Reading a nanobody interface on a nuclear transport factor 2 family protein

The target is a nuclear transport factor 2 family protein from Micrococcales. Its site is a largely nonpolar surface formed by helices, strands and loops.

Target sequence: MTDTHTPRGLAETYFLCWRRRDFTDLAPHLADEVAFDGPLASVRGREDCLEGLVGLARATTHLEVERRLVDENDVMTWFSLGVGGSEPTPVVNWCHVEDGRIRAIRVAFDPRGILAAG

The starting nanobody: QVQLVESGGGSVQAGGSLRLSCAASGKPLLFYEMGWFRQAPGKEREGVAALNGLFGTTYYADSVKGRFTVSLDNAKNTVYLQMNSLKPEDTALYYCAARQLGSRTHIRPSEYDYWGQGTQVTVSA

Folding the sequences together gives this model.
């Protein structure tokens, strides 16, 4: 049971929804103007972000959270991600929370493995 | 290298529908952004629709929103363009194109690296 009243709980909900491939529980906790940024996509707005997360979850073949660190309204999740048969790669997800909702999501990783697979 | 082959073009009366296919070989489309472009006689090539293969997010030109739908079948490594409510203005040579995934917000022909040969769509009044 995640506590969506905390930044940690919001990030935990994000990853739980990803693992379940069902983002219904996350949707009300994204800011209307949420921004997602990473090496392979930039997405703006709650609806478009949810669509993108659903797509990413469908492509995900490996998802393993290793460490999570919290500093006030910022949550950093270190995890391993594999998509479409690519070798898993370490990724850092940064969720920034404002007014009890995720306002920004940024991911950092080396995309060369995924790009070389394609 | 990815190789792209379009099919499904033809002639249809206004109000009709066609589905274009773009079969890809060499690389999985999951790792590309696919674009549909069109070029009418005497005009420049223009973006019609795009799909991010990994995230599944889509973009449509204003002139086709609500009428056209882009989709990807990963098992067949094929992207589709479903064209409904066709108008004579949609008459053009339609191209499938691909580029590496990235953080881009526009579909411009100069940003795509791999191109098919095109398939003709003709919509009569």
């Amino acid at each position: 049971m995640t506590d969506t009243h905390t930044p940690r709980g919001l990030a935990e909900t994000y990853f739980l929804c990803w693992r379940r491939r069902d983002f219904t529980d996350l949707a009300p906790h994204l800011a209307d103007e949420v921004a997602f940024d990473g090496p392979l996509a930039s997405v703006r707005g709650r609806e478009d972000c949810l669509e993108g997360l659903v797509g990413l979850a469908r492509a995900t073949t490996h998802l393993e959270v290793e460490r999570r660190l919290v500093d006030e309204n910022d949550v950093m999740t270190w995890f391993s991600l594999g998509v479409g048969g690519s070798e898993p790669t370490p990724v850092v997800n940064w969720c920034h929370v404002e007014d009890g909702r995720i306002r920004a999501i940024r991911v950092a990783f080396d995309p060369r493995g995924i790009l070389a697979a394609g | 290298q990815v190789q792209l082959v379009e099919s499904g073009g033809g002639s249809v009366q206004a109000g009709g529908s066609l589905r274009l296919s773009c079969a890809a070989s060499g690389k999985p489309l999951l790792f590309y952004e696919m674009g549909w472009f069109r070029q009418a006689p005497g005009k420049e090539r223009e973006g019609v629709a795009a799909l991010n293969g990994l995230f599944g997010t889509t973009y449509y030109a204003d002139s086709v929103k609500g009428r056209f739908t882009v989709s990807l079948d990963n098992a067949k490594n094929t992207v589709y363009l479903q064209m409904n409510s066709l108008k004579p203005e949609d008459t053009a040579l339609y191209y499938c194109a691909a580029r590496q995934l990235g953080s881009r917000t526009h579909i411009r022909p100069s940003e795509y690296d791999y191109w098919g040969q095109g398939t003709q769509v003709t919509v009569s009044a």

Numbering runs sequentially along each chain, not by an antibody scheme. All structures and binding effects here are model predictions, and none is an experimental finding.

At the start, the binder's CDR2 places Leu54 and Phe55 against hydrophobic target side chains, while its Asn52 hydrogen-bonds to the backbone of target Leu40. CDR1 meets the end of the target chain, and CDR3 lies beside target Leu40. This design is the initial running best.

With Leu54 to Gln, the binder is predicted to hold the target far less firmly. The CDR2 leucine rests against target Leu56 and Val83, whereas the variant has no reliable pose. A polar amide probably pays to shed its water here and finds little in return.

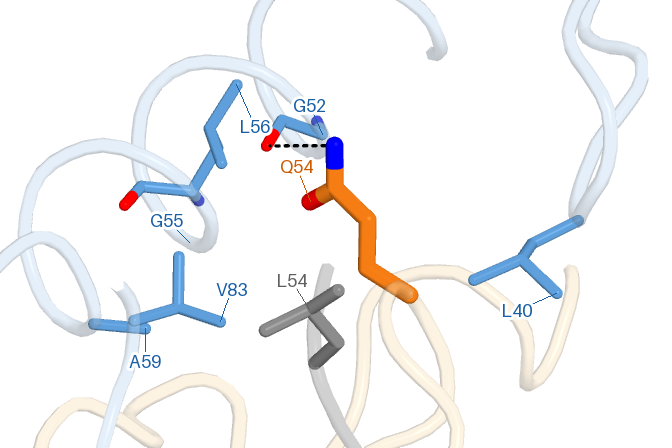
Leu54 to Gln near target Leu56 and Val83, with the old side chain gray, the new one orange and target residues blue. These views use one predicted model apiece and draw its polar contacts as dashes; a bond that most other predictions lack is treated as absent in the text.

The predicted affinity conferred by Ser103 to Glu trails that of the running best by a wide margin. This CDR3 serine only grazes the target from Gly38 to Ser42, and with glutamate the binder cannot be placed with confidence. Such light contact does not explain the loss, though a longer, charged side chain may not fit there.

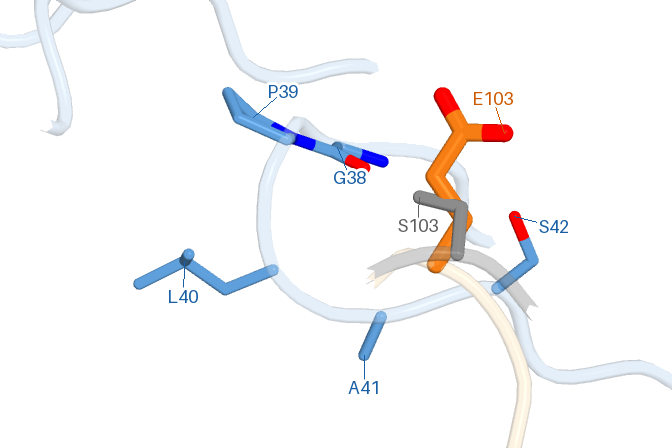
Ser103 to Glu, laid onto the earlier design's pose, beside target Gly38 through Ser42.

With Leu30 to Ile, Leu54 to Tyr and Leu101 to Phe in place, the binder is predicted to underperform the running best badly. Leu30 in CDR1 skims target Ala59 and Gly84, Leu54 meets target Leu56 and Val83, and Leu101 meets target Leu40. No dependable pose survives. The two new rings could crowd the interface, but no single replacement can be blamed.

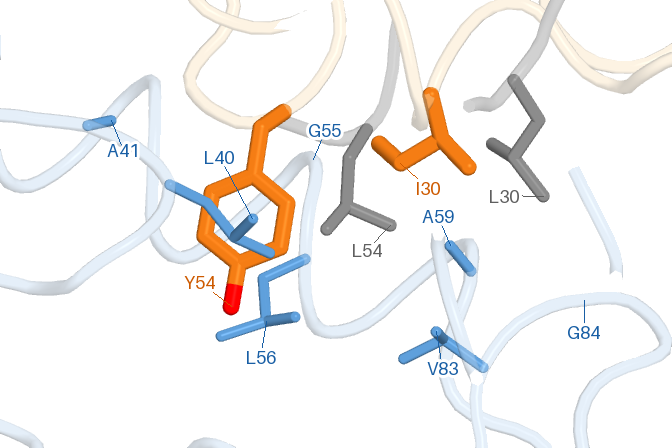
Leu54 to Tyr and Leu30 to Ile near target Leu56, Ala59, Val83 and Gly84.

With Leu101 to Ile, the modelled hold on the target is much weaker. The CDR3 leucine lies against target Leu40, while the variant lacks a convincing pose. Isoleucine is equally large and greasy but branches closer to the backbone, so shape is the likely difficulty.

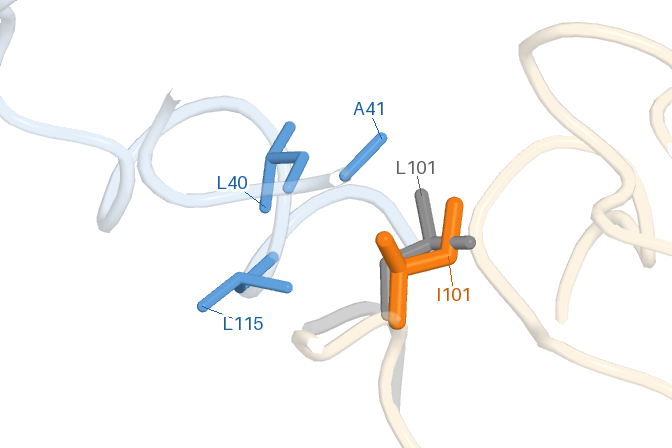
Leu101 to Ile, laid onto the earlier design's pose, near target Leu40, Ala41 and Leu115.

The computed affinity with Phe55 to Lys falls far below that of the running best. The CDR2 ring nestles among target Phe36, Leu40, Ala41, Gly52 and Leu56, and with lysine the pose becomes uncertain. Burying a charge in this nonpolar pocket is presumably costly.

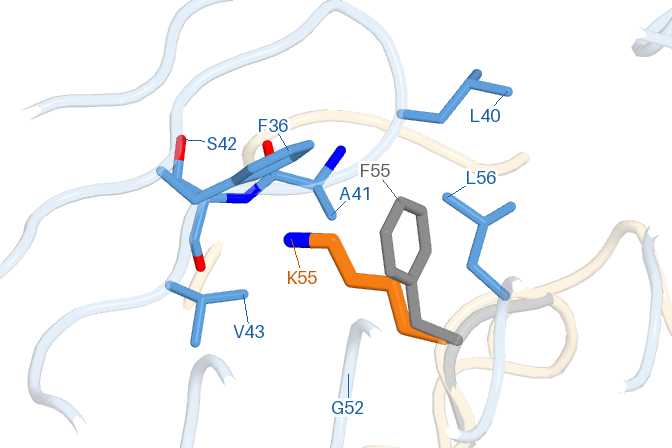
Phe55 to Lys, laid onto the earlier design's pose, among target Phe36, Leu40, Ala41, Gly52 and Leu56.

With Pro28 to Asp in place, the binder is predicted to outperform the running best. The CDR1 proline merely brushes target Ala117 and Gly118, whereas aspartate settles against Gly118. Removing proline's ring may let the loop fit more closely. The replacement is carried forward.

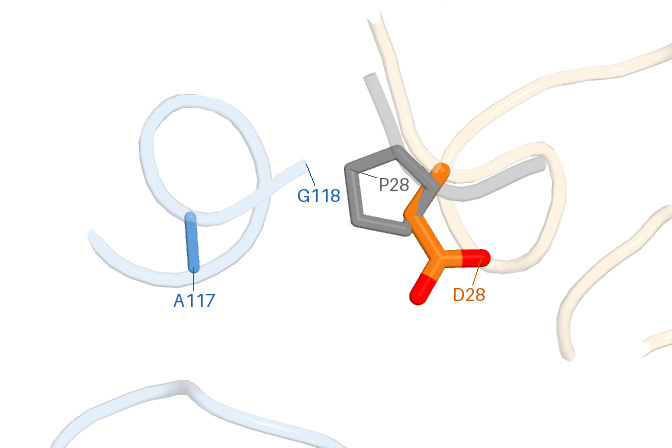
Pro28 to Asp beside target Ala117 and Gly118.

With Phe55 to Lys, now alongside Asp28, the binder is predicted to grip the target far less firmly. The ring's packing in the pocket around target Phe36 again gives way to an unreliable pose, so the gain in CDR1 does not compensate.

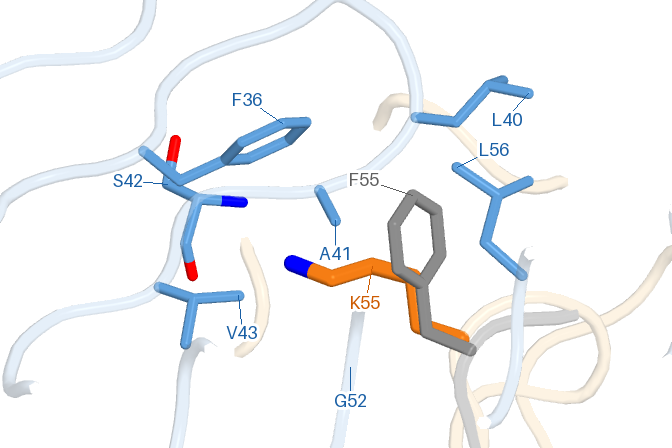
Phe55 to Lys, laid onto the earlier design's pose, near target Phe36, Leu40 and Leu56.

The predicted affinity conferred by Phe55 to Tyr exceeds that of the running best. Tyrosine keeps the same neighbours, target Phe36, Leu40, Ala41, Gly52 and Leu56, and a backbone hydrogen bond appears between binder Gly102 and target Ala41. The added hydroxyl has no evident partner, so the benefit may come from a small shift in seating. Tyr55 is kept.

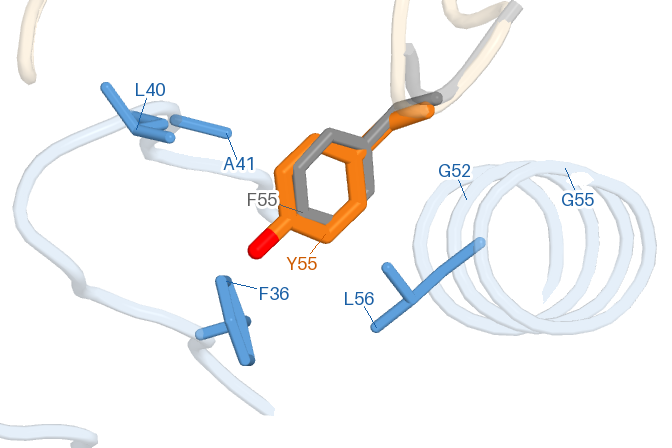
Phe55 to Tyr among target Phe36, Leu40, Ala41, Gly52 and Leu56.

With Phe31 to Ile in place, the binder roughly matches the running best in the predictions. Both CDR1 side chains touch target Ile114 and Gly118, and isoleucine trades target Ala117 for Leu115. This patch seems to accept hydrophobic bulk without requiring a ring. Phe31 stays.

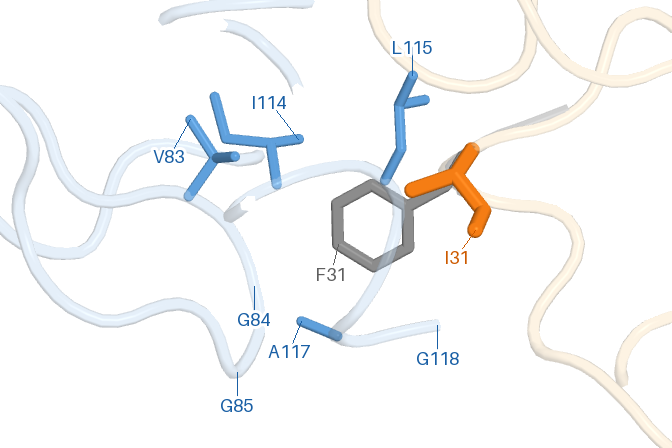
Phe31 to Ile near target Ile114, Leu115, Ala117 and Gly118.

With Tyr55 to Ser, Thr57 to His and Gly102 to Met, the binder is expected to hold the target much less firmly. In the running best, Tyr55 fills the pocket, Thr57 touches target Val43, and Gly102 bonds to target Ala41. The variant has no trustworthy pose. Emptying the pocket is a plausible cause, but the replacements are not separated.

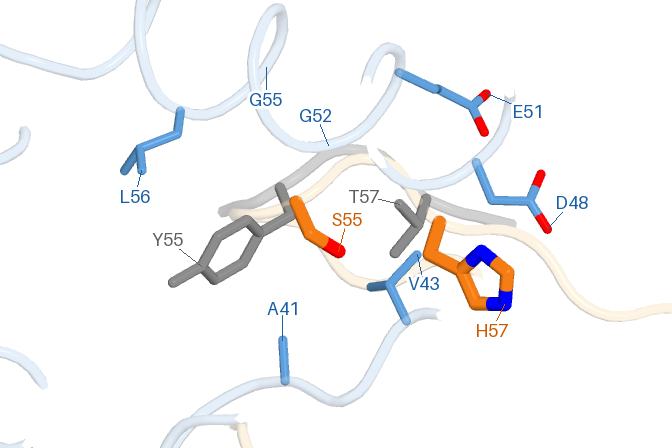
Tyr55 to Ser and Thr57 to His near target Ala41, Val43, Gly52 and Leu56.

The modelled affinity with Tyr55 to Trp lags far behind that of the running best. Tyrosine fits between target Phe36, Leu40 and their neighbours, but tryptophan yields no reliable pose. The pocket apparently suits a single six-membered ring and cannot take a fused pair.

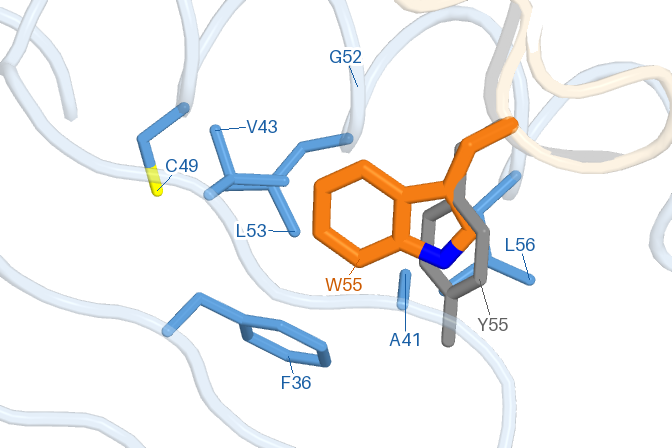
Tyr55 to Trp near target Phe36, Ala41, Val43, Gly52 and Leu56.

With Thr57 to Ile and His106 to Thr in place, the binder is predicted to surpass the running best. Isoleucine in CDR2 keeps threonine's contact with target Val43 and also reaches target Gly52, while neither residue at CDR3 position 106 touches the target steadily. Broader nonpolar packing is a reasonable explanation, though the two effects cannot be told apart. The gain comes despite loss of the bond from binder Gly102 to target Ala41. Both replacements are carried forward.

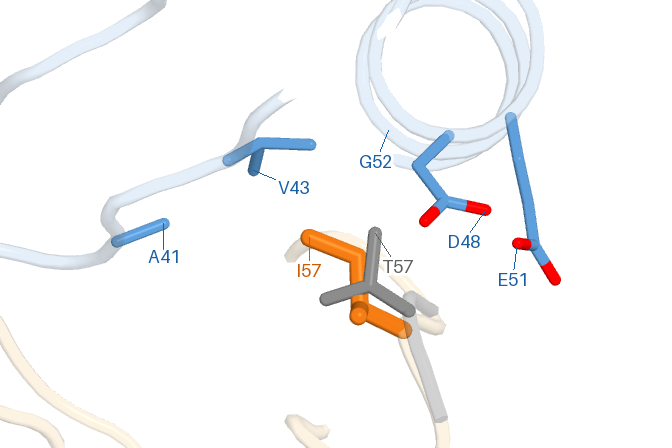
Thr57 to Ile near target Val43, Glu51 and Gly52.

With Glu33 to Ala, Gly56 to Leu and Thr105 to Leu, the binder is predicted to hold the target more firmly. Binder positions 33 and 105 make no lasting target contact before or after. In CDR2, Gly56 only brushes target Glu51, whereas leucine lies against target Gly55 and Arg58. That arginine also gains hydrogen bonds from the binder's Gly53 and Leu54 backbones and its framework Asn74, while binder Gln100 loses contact with target Leu115. The leucine may steady the arginine's long side chain, but credit belongs to the group. All three are kept.

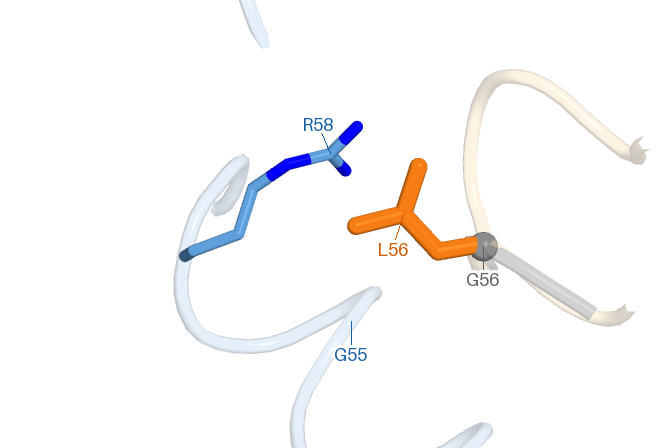
Gly56 to Leu beside target Gly55 and Arg58.

The computed affinity conferred by Gly102 to Tyr about equals that of the running best. Both CDR3 residues only skim target Pro39, Leu40 and Ala41, so the ring seems to add little. Binder Gln100 regains target Leu115, while binder Lys27 loses target Gly118. Gly102 stays.

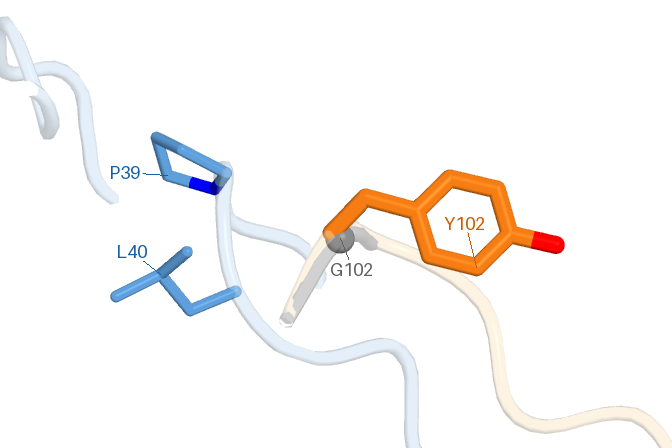
Gly102 to Tyr beside target Pro39 and Leu40.

With Phe31 to Tyr, Ile57 to Val and Leu101 to Tyr in place, the binder is predicted to fall far short of the running best. Beforehand, Phe31 meets target Val83, Ile114, Ala117 and Gly118, Ile57 meets target Val43 and Gly52, and Leu101 grazes target Leu40 and Leu115. Afterwards there is no dependable pose. Hydroxyls on nonpolar surfaces or reduced packing at 57 could each contribute. Leu101 is suspect too, since even isoleucine fares poorly there.

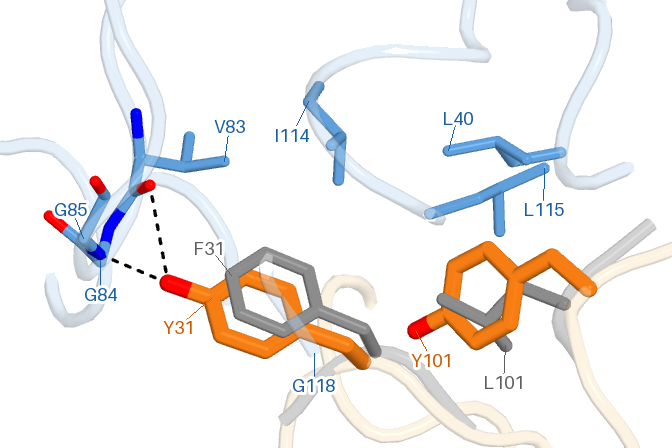
Phe31 to Tyr and Leu101 to Tyr near target Leu40, Val83, Ile114 and Leu115.

With Ser110 to Gly, the binder is predicted to hold the target about as firmly. Neither residue at this CDR3 position has a steady target contact, which fits the unchanged outcome. Ser110 stays.

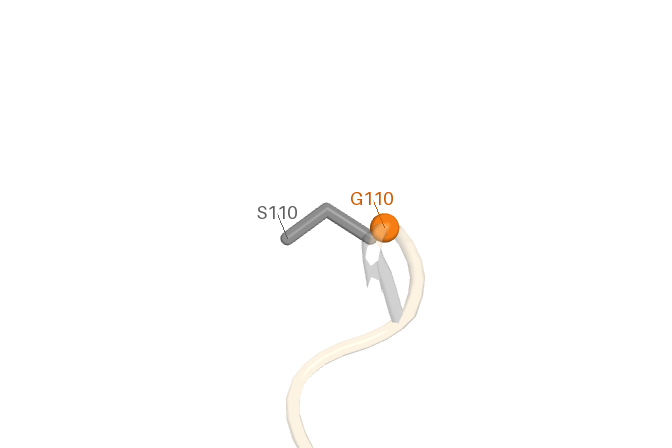
Ser110 to Gly, with no target residue close enough to be drawn.

The overall best design carries Pro28 to Asp, Glu33 to Ala, Phe55 to Tyr, Gly56 to Leu, Thr57 to Ile, Thr105 to Leu and His106 to Thr. It is predicted to bind far better than the start, with a confidently modelled interface.

Its sequence: QVQLVESGGGSVQAGGSLRLSCAASGKDLLFYAMGWFRQAPGKEREGVAALNGLYLITYYADSVKGRFTVSLDNAKNTVYLQMNSLKPEDTALYYCAARQLGSRLTIRPSEYDYWGQGTQVTVSA

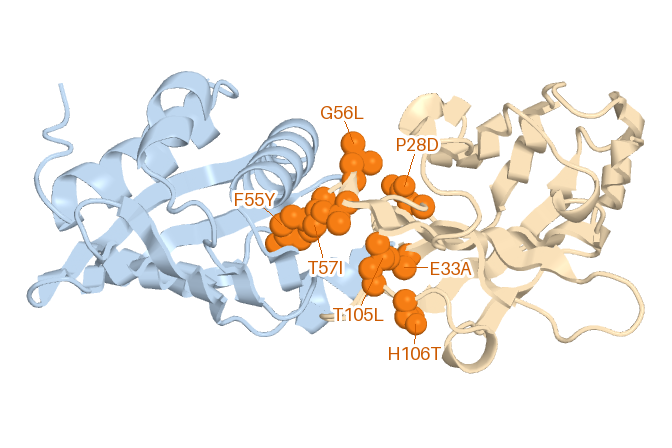
The whole final complex, with the target pale blue, the binder pale orange and side chains that differ from the start as orange spheres.

The predictions favor an interface centred on CDR2. Binder position 55 wants a single aromatic ring, preferably tyrosine, in the pocket around target Phe36 and Leu40, with leucine at 54 against target Leu56 and Val83. Binder Leu56 and Ile57, each gained alongside other replacements, extend the packing to target Arg58 and Val43. Polar contacts come from binder Asn52 to the target Leu40 backbone, and from binder Gly53, Leu54 and Asn74 to target Arg58.

In CDR1, they favor aspartate over proline at 28, and phenylalanine or isoleucine at 31 against target Ile114. In CDR3, they favor keeping Leu101 and the small Ser103, whose backbone ends up hydrogen-bonded to target Pro39 and Ser42. The replacements they disfavor on their own are glutamine at 54, lysine or tryptophan at 55, isoleucine at 101 and glutamate at 103.